# Design review: a minibinder for an ISAzo13 family transposase

The target is an ISAzo13 family transposase from Bacteroidota, or possibly one domain of it.

Target sequence: MSSDTIGKLLKDMGYSLKINYKKIESNPRKSTPESRKKRDQQFTYISQMRESFLKQKSLMISVDSKKKESVGNFKNQGAIWCTNAKEVNAYDFLSLASGVFIPYGIYCINSNTGFVVGGISYNTAELAVNAIEKWWNMEALNMNLEHQSLLILADGGGSNGSKNKLWKLSIQNTLCDRYRINVTVCHYPPGTSKYNPIEHRLFSEISKNWAGEPLKDYETILNYINTTKTKTGLRVKAVLDETNYEKGRKISDDQMTEINIKYHEVHPQWNYTISPS

Starting binder sequence: MDEEIERRIDRILDLVEDEFELDIALRRAEYAYEEAVEEDGEEYNEEHEEFFDEFADRVYAKAFEREQ

Predicted starting complex, target first:
Amino acid sequence: MSSDTIGKLLKDMGYSLKINYKKIESNPRKSTPESRKKRDQQFTYISQMRESFLKQKSLMISVDSKKKESVGNFKNQGAIWCTNAKEVNAYDFLSLASGVFIPYGIYCINSNTGFVVGGISYNTAELAVNAIEKWWNMEALNMNLEHQSLLILADGGGSNGSKNKLWKLSIQNTLCDRYRINVTVCHYPPGTSKYNPIEHRLFSEISKNWAGEPLKDYETILNYINTTKTKTGLRVKAVLDETNYEKGRKISDDQMTEINIKYHEVHPQWNYTISPS
Amino acid sequence: MDEEIERRIDRILDLVEDEFELDIALRRAEYAYEEAVEEDGEEYNEEHEEFFDEFADRVYAKAFEREQ
Repeated sequence: MSSDTIGKLLKDMGYSLKINYKKIESNPRKSTPESRKKRDQQFTYISQMRESFLKQKSLMISVDSKKKESVGNFKNQGAIWCTNAKEVNAYDFLSLASGVFIPYGIYCINSNTGFVVGGISYNTAELAVNAIEKWWNMEALNMNLEHQSLLILADGGGSNGSKNKLWKLSIQNTLCDRYRINVTVCHYPPGTSKYNPIEHRLFSEISKNWAGEPLKDYETILNYINTTKTKTGLRVKAVLDETNYEKGRKISDDQMTEINIKYHEVHPQWNYTISPS
Repeated sequence: MDEEIERRIDRILDLVEDEFELDIALRRAEYAYEEAVEEDGEEYNEEHEEFFDEFADRVYAKAFEREQ
């Protein structure tokens, strides 16, 4: 098939989407040829890295955190109300929850499997990296793959973000040094989380499985996640991490110099490898 | 998602061979959508992004159904 034929179909799709768009007032964002070129360069690089790790039989994961959920008598979606005999205080709705569940997801590209760690405190870089460590010990070491290198595909912001110092320091200490592995991280550019495999391979399926259900306690939440499966063979495991993580932990520039990090030539802020000290 | 969009999705999926090619096709469609919005003199915004995200979710869902 010629690239001209595909190009015409994609351009026609762009106009069709424009015609079918239902306009709602929102905040403008800039979309420039330069920003699109930068995004495409990063996607090409990510694809090259995935292909390289596949050939080496090295582990590849896609990671992300999801919005925390209230645990208790609240519904997991805004449209369904399931309190039978109670009124809910409109001013302090969240205060009626028994706790919070902060899902950190790990989608293993090699095996089409999901692993979810539920935090109960704060969505921090330490939660994220400790979740990856739990996956390493409980899942990765049992796979017939090479265990000296790990590729992590992540969004650019939040607890696993490209500017997060604690994320990089935690990778050094918890993964690289402890397990003597090289960890390569590639970040998806801003506005491109839809292309991160975990979004469409794992989280969309979990959301379907618990849609409209009250999240009464942690056992119920874990059961919904653990029973998630798809026709493509996805299996998901979930565990709870009851550790209380410190919010707002500050990392000094001196601590950052202790990280054995090599920034890649292509978009070095988004692509780097951390190795054992 | 309307029937015309669904048919165009099917044609795209007939032409791509794997998820890598699908990712490329979706990025090119996104750029074409951004350009179409801008050609009308509108600024591309968060609502346009959310609309495209919904489309992309549908495309991936159809693609994975075919993998079975």

All structures and changes in binding described here are computed predictions, and none has been measured.

## 1. I9L + I12L + A29E + Y31W

In binder helix 1, Ile9 grazes target Met13 and Ile12 rests on target Leu10. In helix 2, Ala29 lightly touches target Leu10, Met13 and Gly14, while Tyr31 lies against target Arg36 and Asp40, hydrogen-bonding to the arginine's backbone.

The variant scores below the baseline, here the starting design, and has no reliable pose. A charge beside the target's nonpolar residues or an oversized ring could be responsible, but neither is tested alone.

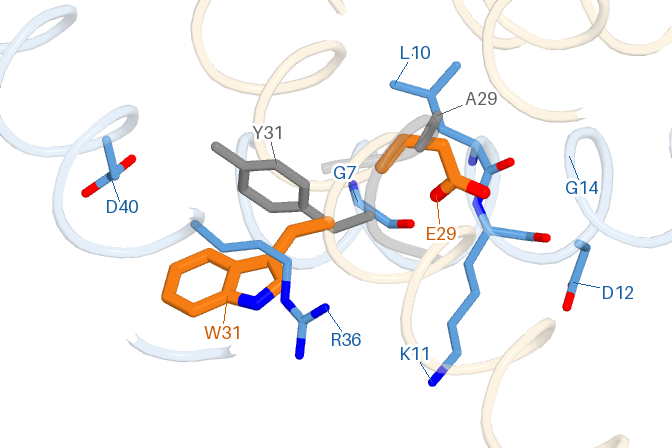
Y31W and A29E near target Leu10, Gly14, Arg36 and Asp40, with old side chains gray, new ones orange and target residues blue. Only one of the repeated predictions is pictured each time, with dashes for its possible hydrogen bonds; the text goes by what most predictions agree on, which may be fewer bonds.

## 2. E21Q

Binder Glu21, in helix 2, makes no lasting contact with the target. Its neutral counterpart scores above the baseline, and E21Q is carried forward.

Gln21 finds no steady partner either, although binder Arg8 now touches target Ser16. Local contacts do not explain the gain.

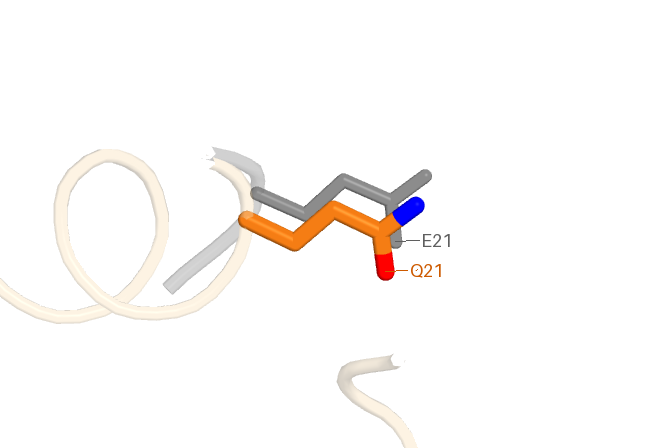
E21Q, with no target residue close enough to draw.

## 3. Y31W + Y33N + E47D + Y60K

From binder helix 2, Tyr31 meets target Arg36 and Asp40, and Tyr33 covers target Gly14, Leu17 and Lys18. From helix 3, Glu47 touches target Tyr21, Ile24 and Ser26, and Tyr60 leans on target His200.

This combination scores far below the baseline and cannot be placed with confidence. Replacing three interface tyrosines together probably disturbs too much packing.

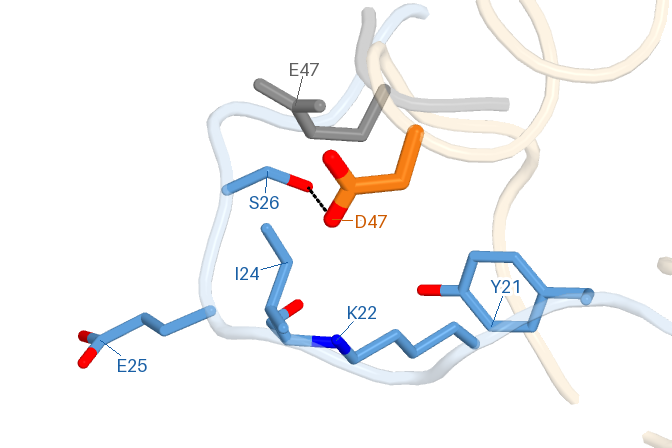
E47D beside target Tyr21, Ile24 and Ser26.

## 4. E19K + A32Y + F55D + F64M

In binder helix 2, Glu19 hydrogen-bonds to target His200 and pairs with target Arg201, while Ala32 brushes target Leu10, Lys11 and Gly14. In helix 3, Phe55 contacts target Met13 and Leu17, and Phe64 contacts target His200 and Arg201.

The result scores far below the baseline, its binding mode uncertain. Plausible causes include lysine facing an arginine, tyrosine crowding a small space and aspartate meeting a nonpolar patch.

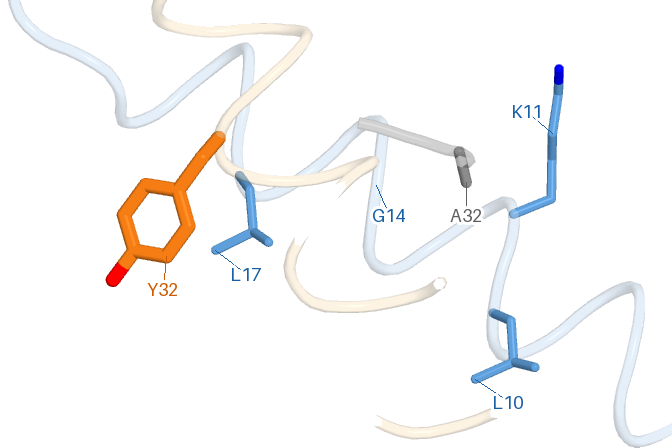
A32Y, laid onto the baseline pose, near target Leu10, Lys11, Gly14 and Leu17.

## 5. F52Y

Binder Phe52, in helix 3, sits against target Leu17 and Lys194. With a hydroxyl added, the design scores below the baseline.

Tyr52 keeps both partners, so the contacts offer no explanation. The hydroxyl may be partly buried without a compensating hydrogen bond.

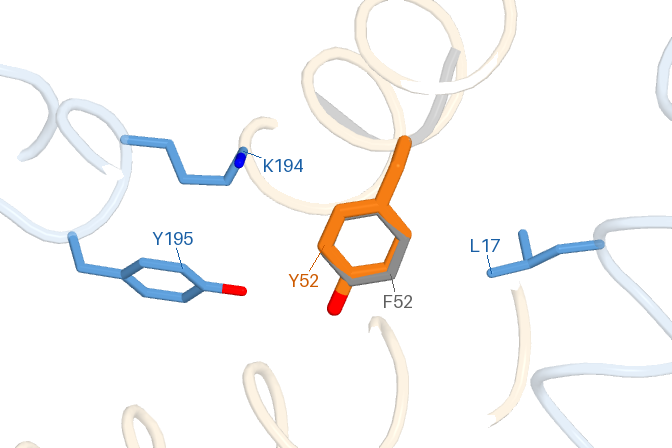
F52Y with target Leu17, Lys194 and Tyr195.

## 6. E34R + E47M + F55W + Y60V

Binder Glu34, in helix 2, hydrogen-bonds to target Ser31 and forms a salt bridge with target Arg36. Along helix 3, Glu47 meets target Tyr21, Ile24 and Ser26, Phe55 meets target Met13 and Leu17, and Tyr60 meets target His200.

The variant scores far below the baseline, and no dependable pose emerges. Repulsion between the new arginine and target Arg36 is one suspect, though any of the replacements could contribute.

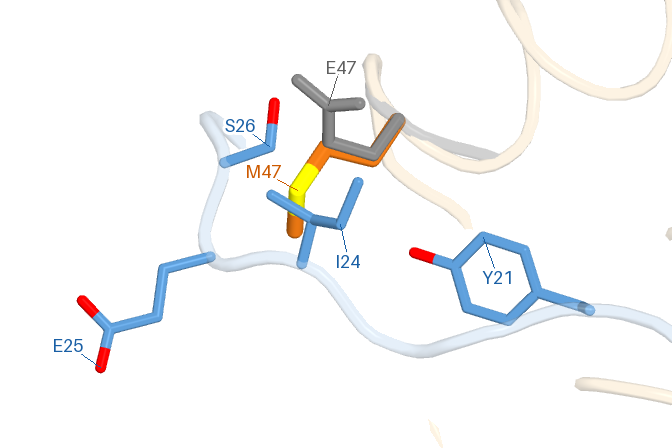
E47M, laid onto the baseline pose, near target Tyr21, Ile24 and Ser26.

## 7. R28F + E42D + F55K + F64K

Binder Arg28, in helix 2, touches target Leu10 and pairs with target Asp40, while loop residue Glu42 pairs with target Lys18. In helix 3, Phe55 covers target Met13 and Leu17, and Phe64 covers target His200 and Arg201.

Together the replacements score below the baseline and leave the pose unresolved. The lysines probably suit neither the nonpolar patch nor the surroundings of target Arg201.

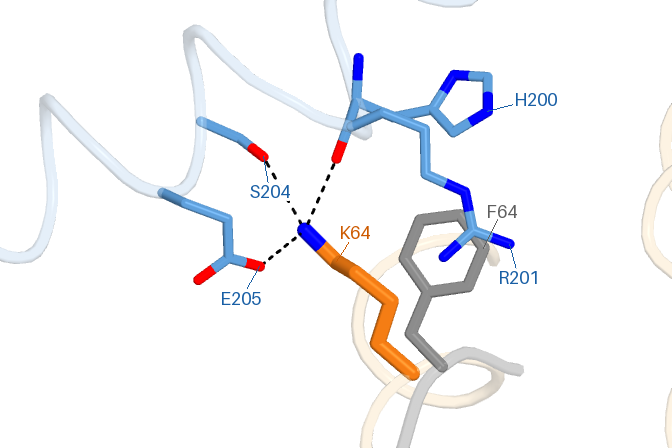
F64K near target His200, Arg201, Ser204 and Glu205.

## 8. E34P

This time binder Glu34, the helix 2 partner of target Ser31 and Arg36, changes alone. Proline scores far below the baseline, with no trustworthy pose.

It removes the carboxylate and probably distorts the helix. The earlier variant containing E34R also fares poorly, which is consistent with a need for the acid.

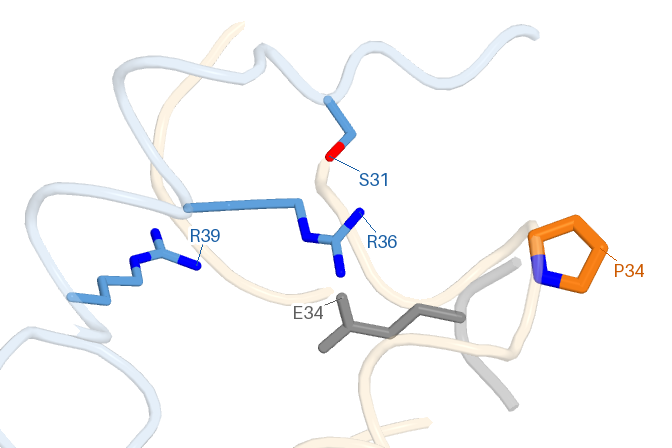
E34P beside target Ser31, Arg36 and Arg39.

## 9. F20E

Binder Phe20, early in helix 2, rests against target Ser47. Glutamate here scores far above the baseline, so F20E joins E21Q.

Glu20 only grazes that serine, but contacts appear elsewhere: binder Ala32 touches target Lys11, binder Glu46 hydrogen-bonds to target Asn27, and binder Glu49 lies against target Arg29. A polar side chain may suit this edge better than a large hydrophobic ring, letting the binder settle differently.

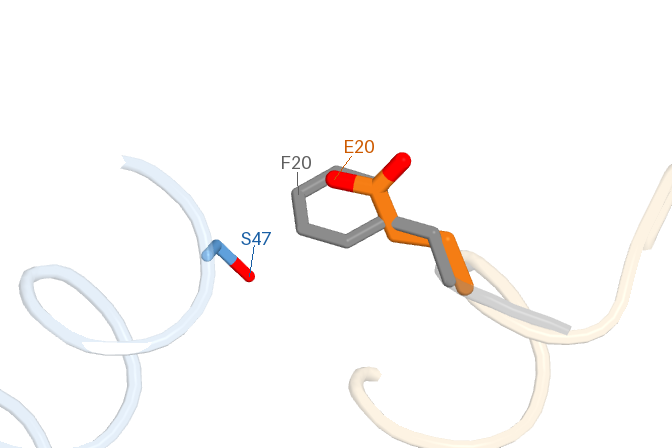
F20E next to target Ser47.

## 10. E46D

At the start of binder helix 3, Glu46 hydrogen-bonds to target Asn27 and forms a salt bridge with target Arg29. The shorter acid scores below the baseline.

Asp46 bonds to target Ser26 and Asn27 and still touches Arg29, but the salt bridge disappears, as does the packing just gained by binder Ala32 and Glu49. Glutamate's reach seems to matter.

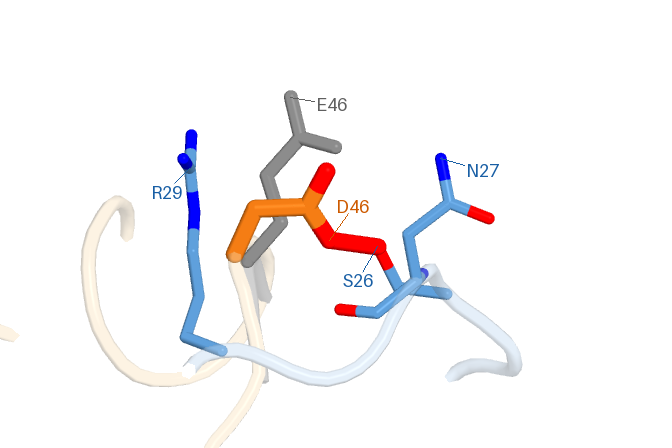
E46D with target Ser26, Asn27 and Arg29.

## 11. Y60F

Binder Tyr60, in helix 3, leans on target His200. Without its hydroxyl, the variant scores below the baseline.

Phe60 keeps that contact, while binder Glu35 loses a salt bridge to target Lys11 and binder Glu49 loses packing against target Arg29. The hydroxyl has no evident target partner, so its role is unclear.

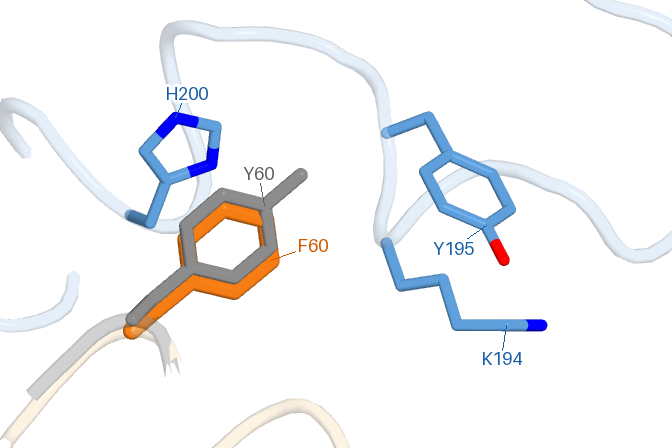
Y60F near target Lys194, Tyr195 and His200.

## 12. R28H

In the current baseline, binder Arg28 of helix 2 lies against target Leu10. Histidine scores far below it.

His28 only skims target Leu10 and Asp40. Binder Ile12 and Ala32 lose their packing, and binder Glu46 loses a hydrogen bond to target Asn27. A long, flexible side chain may be needed here, which would also fit the variant containing R28F.

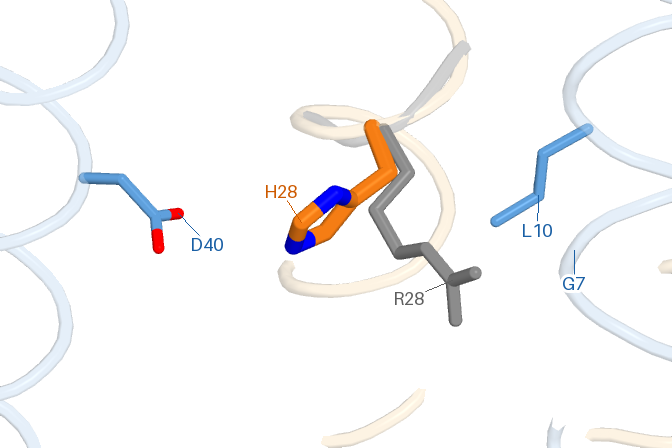
R28H among target Gly7, Leu10 and Asp40.

## 13. D23T + E38V + D40A + F64H

In binder helix 2, Asp23 grazes target Tyr195, Glu38 bonds to target Ser31 and Arg36, and Asp40 pairs with target Lys18. Phe64, in helix 3, rests on target His200 and Arg201. The variant scores above the baseline, and all four replacements are kept.

Thr23 fits against target Phe43 and Tyr195, Val38 touches target Lys30, and Ala40 has no steady partner. His64 preserves the ring's packing, hydrogen-bonds to both partners and reaches target Thr232. These gains apparently outweigh the lost salt bridges, but no single replacement can take the credit.

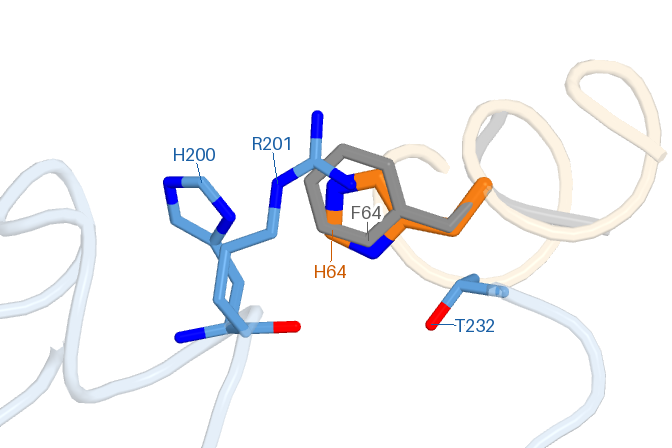
F64H with target His200, Arg201 and Thr232, the old binder laid onto the new pose.

## 14. E4A

Binder Glu4, in helix 1, has no persistent target contact. Alanine scores about level with the baseline and is not adopted.

Ala4 likewise has no steady partner, and binder Leu15 loses touch with target Met1. Position 4 seems to matter little.

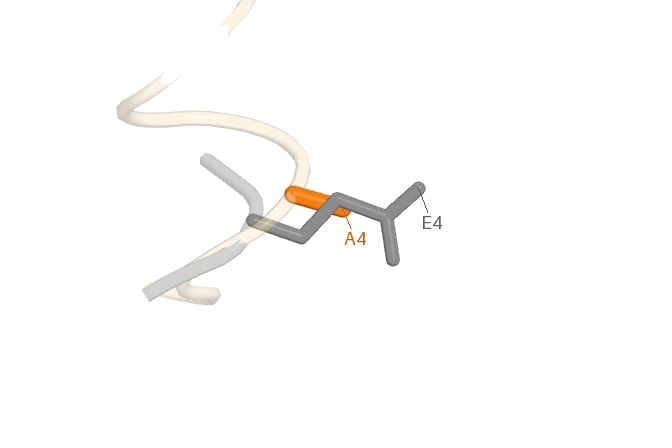
E4A, the old binder laid onto the new pose, with no target residue near enough to draw.

## 15. R27Y + E30V + F51L + Q68S

In binder helix 2, Arg27 pairs with target Asp40 and lies against target Phe43 and Tyr195, while Glu30 bonds to target Lys194 and Tyr195. Phe51, in helix 3, touches target Leu17, and terminal Gln68 meets target Lys231 and Thr232. This set scores far below the baseline.

Tyr27 keeps the aromatic contacts but trades the salt bridge for a hydrogen bond, and Val30 merely brushes target Arg39. Leu51 shifts to target Tyr21, and Ser68 touches only target Lys231. Despite gains elsewhere, binder Leu26 loses its backbone hydrogen bond to target Tyr195. Damage to the polar network around that tyrosine is a likely cause, though no variant isolates it.

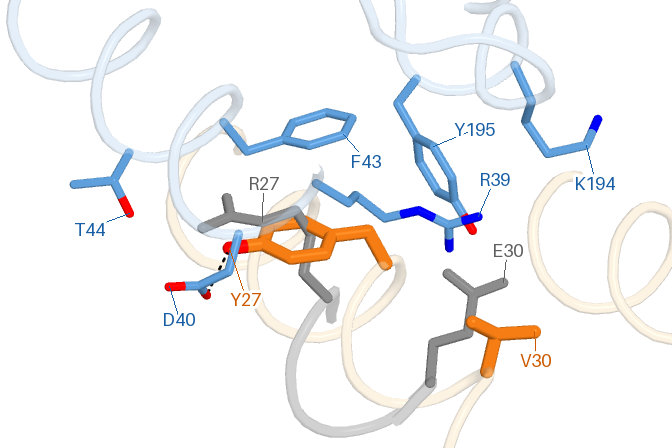
R27Y and E30V near target Arg39, Asp40, Phe43, Lys194 and Tyr195.

## 16. V37L

Binder Val37, late in helix 2, has no steady target contact in this baseline. The larger leucine scores below it.

Leu37 reaches target Lys18 and binder Glu34 gains a salt bridge to target Arg39. However, binder Glu34 and Glu35 both release target Lys30, and Glu34 loses its bond to the backbone of target Ser31. The new contacts seem not to repay the disturbance at this loop.

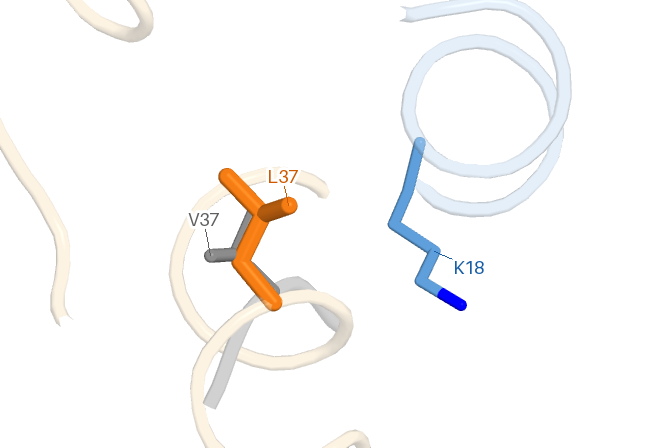
V37L beside target Lys18, the old binder laid onto the new pose.

## The resulting design and what the target wants

The best design is variant 13, which carries F20E + E21Q + D23T + E38V + D40A + F64H. It scores far above the start and has a confidently predicted interface.

Final binder sequence: MDEEIERRIDRILDLVEDEEQLTIALRRAEYAYEEAVVEAGEEYNEEHEEFFDEFADRVYAKAHEREQ

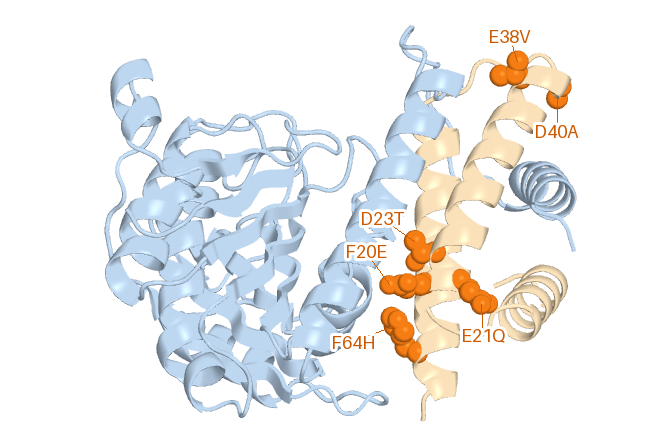
The final complex, with the target pale blue, the binder pale orange and side chains that differ from the start as orange spheres.

The predictions favor binder acids facing the target's basic residues: Glu19 and Glu67 at target Arg201, Glu30 and Asp53 at target Lys194, Glu34 at target Arg36, and Glu49 at target Arg29. Binder Thr23, Leu26 and Arg27 gather around target Tyr195, with the arginine also pairing with target Asp40. Binder phenylalanines 51, 52 and 55 supply nonpolar packing, and binder His64 offers target His200 and Arg201 a ring that can hydrogen-bond. Most of these assignments rest on modelled contacts and grouped replacements.

Single replacements give firmer guidance. On the binder, the predictions favor glutamate over phenylalanine at 20 and glutamine over glutamate at 21, although neither new residue does much at the interface directly. They strongly disfavor proline at 34 and histidine at 28, and also argue against shortening Glu46, enlarging Val37, adding a hydroxyl at 52 or removing one at 60. More tentatively, they favor avoiding positive charges at 19 and 34 and any charge at 55.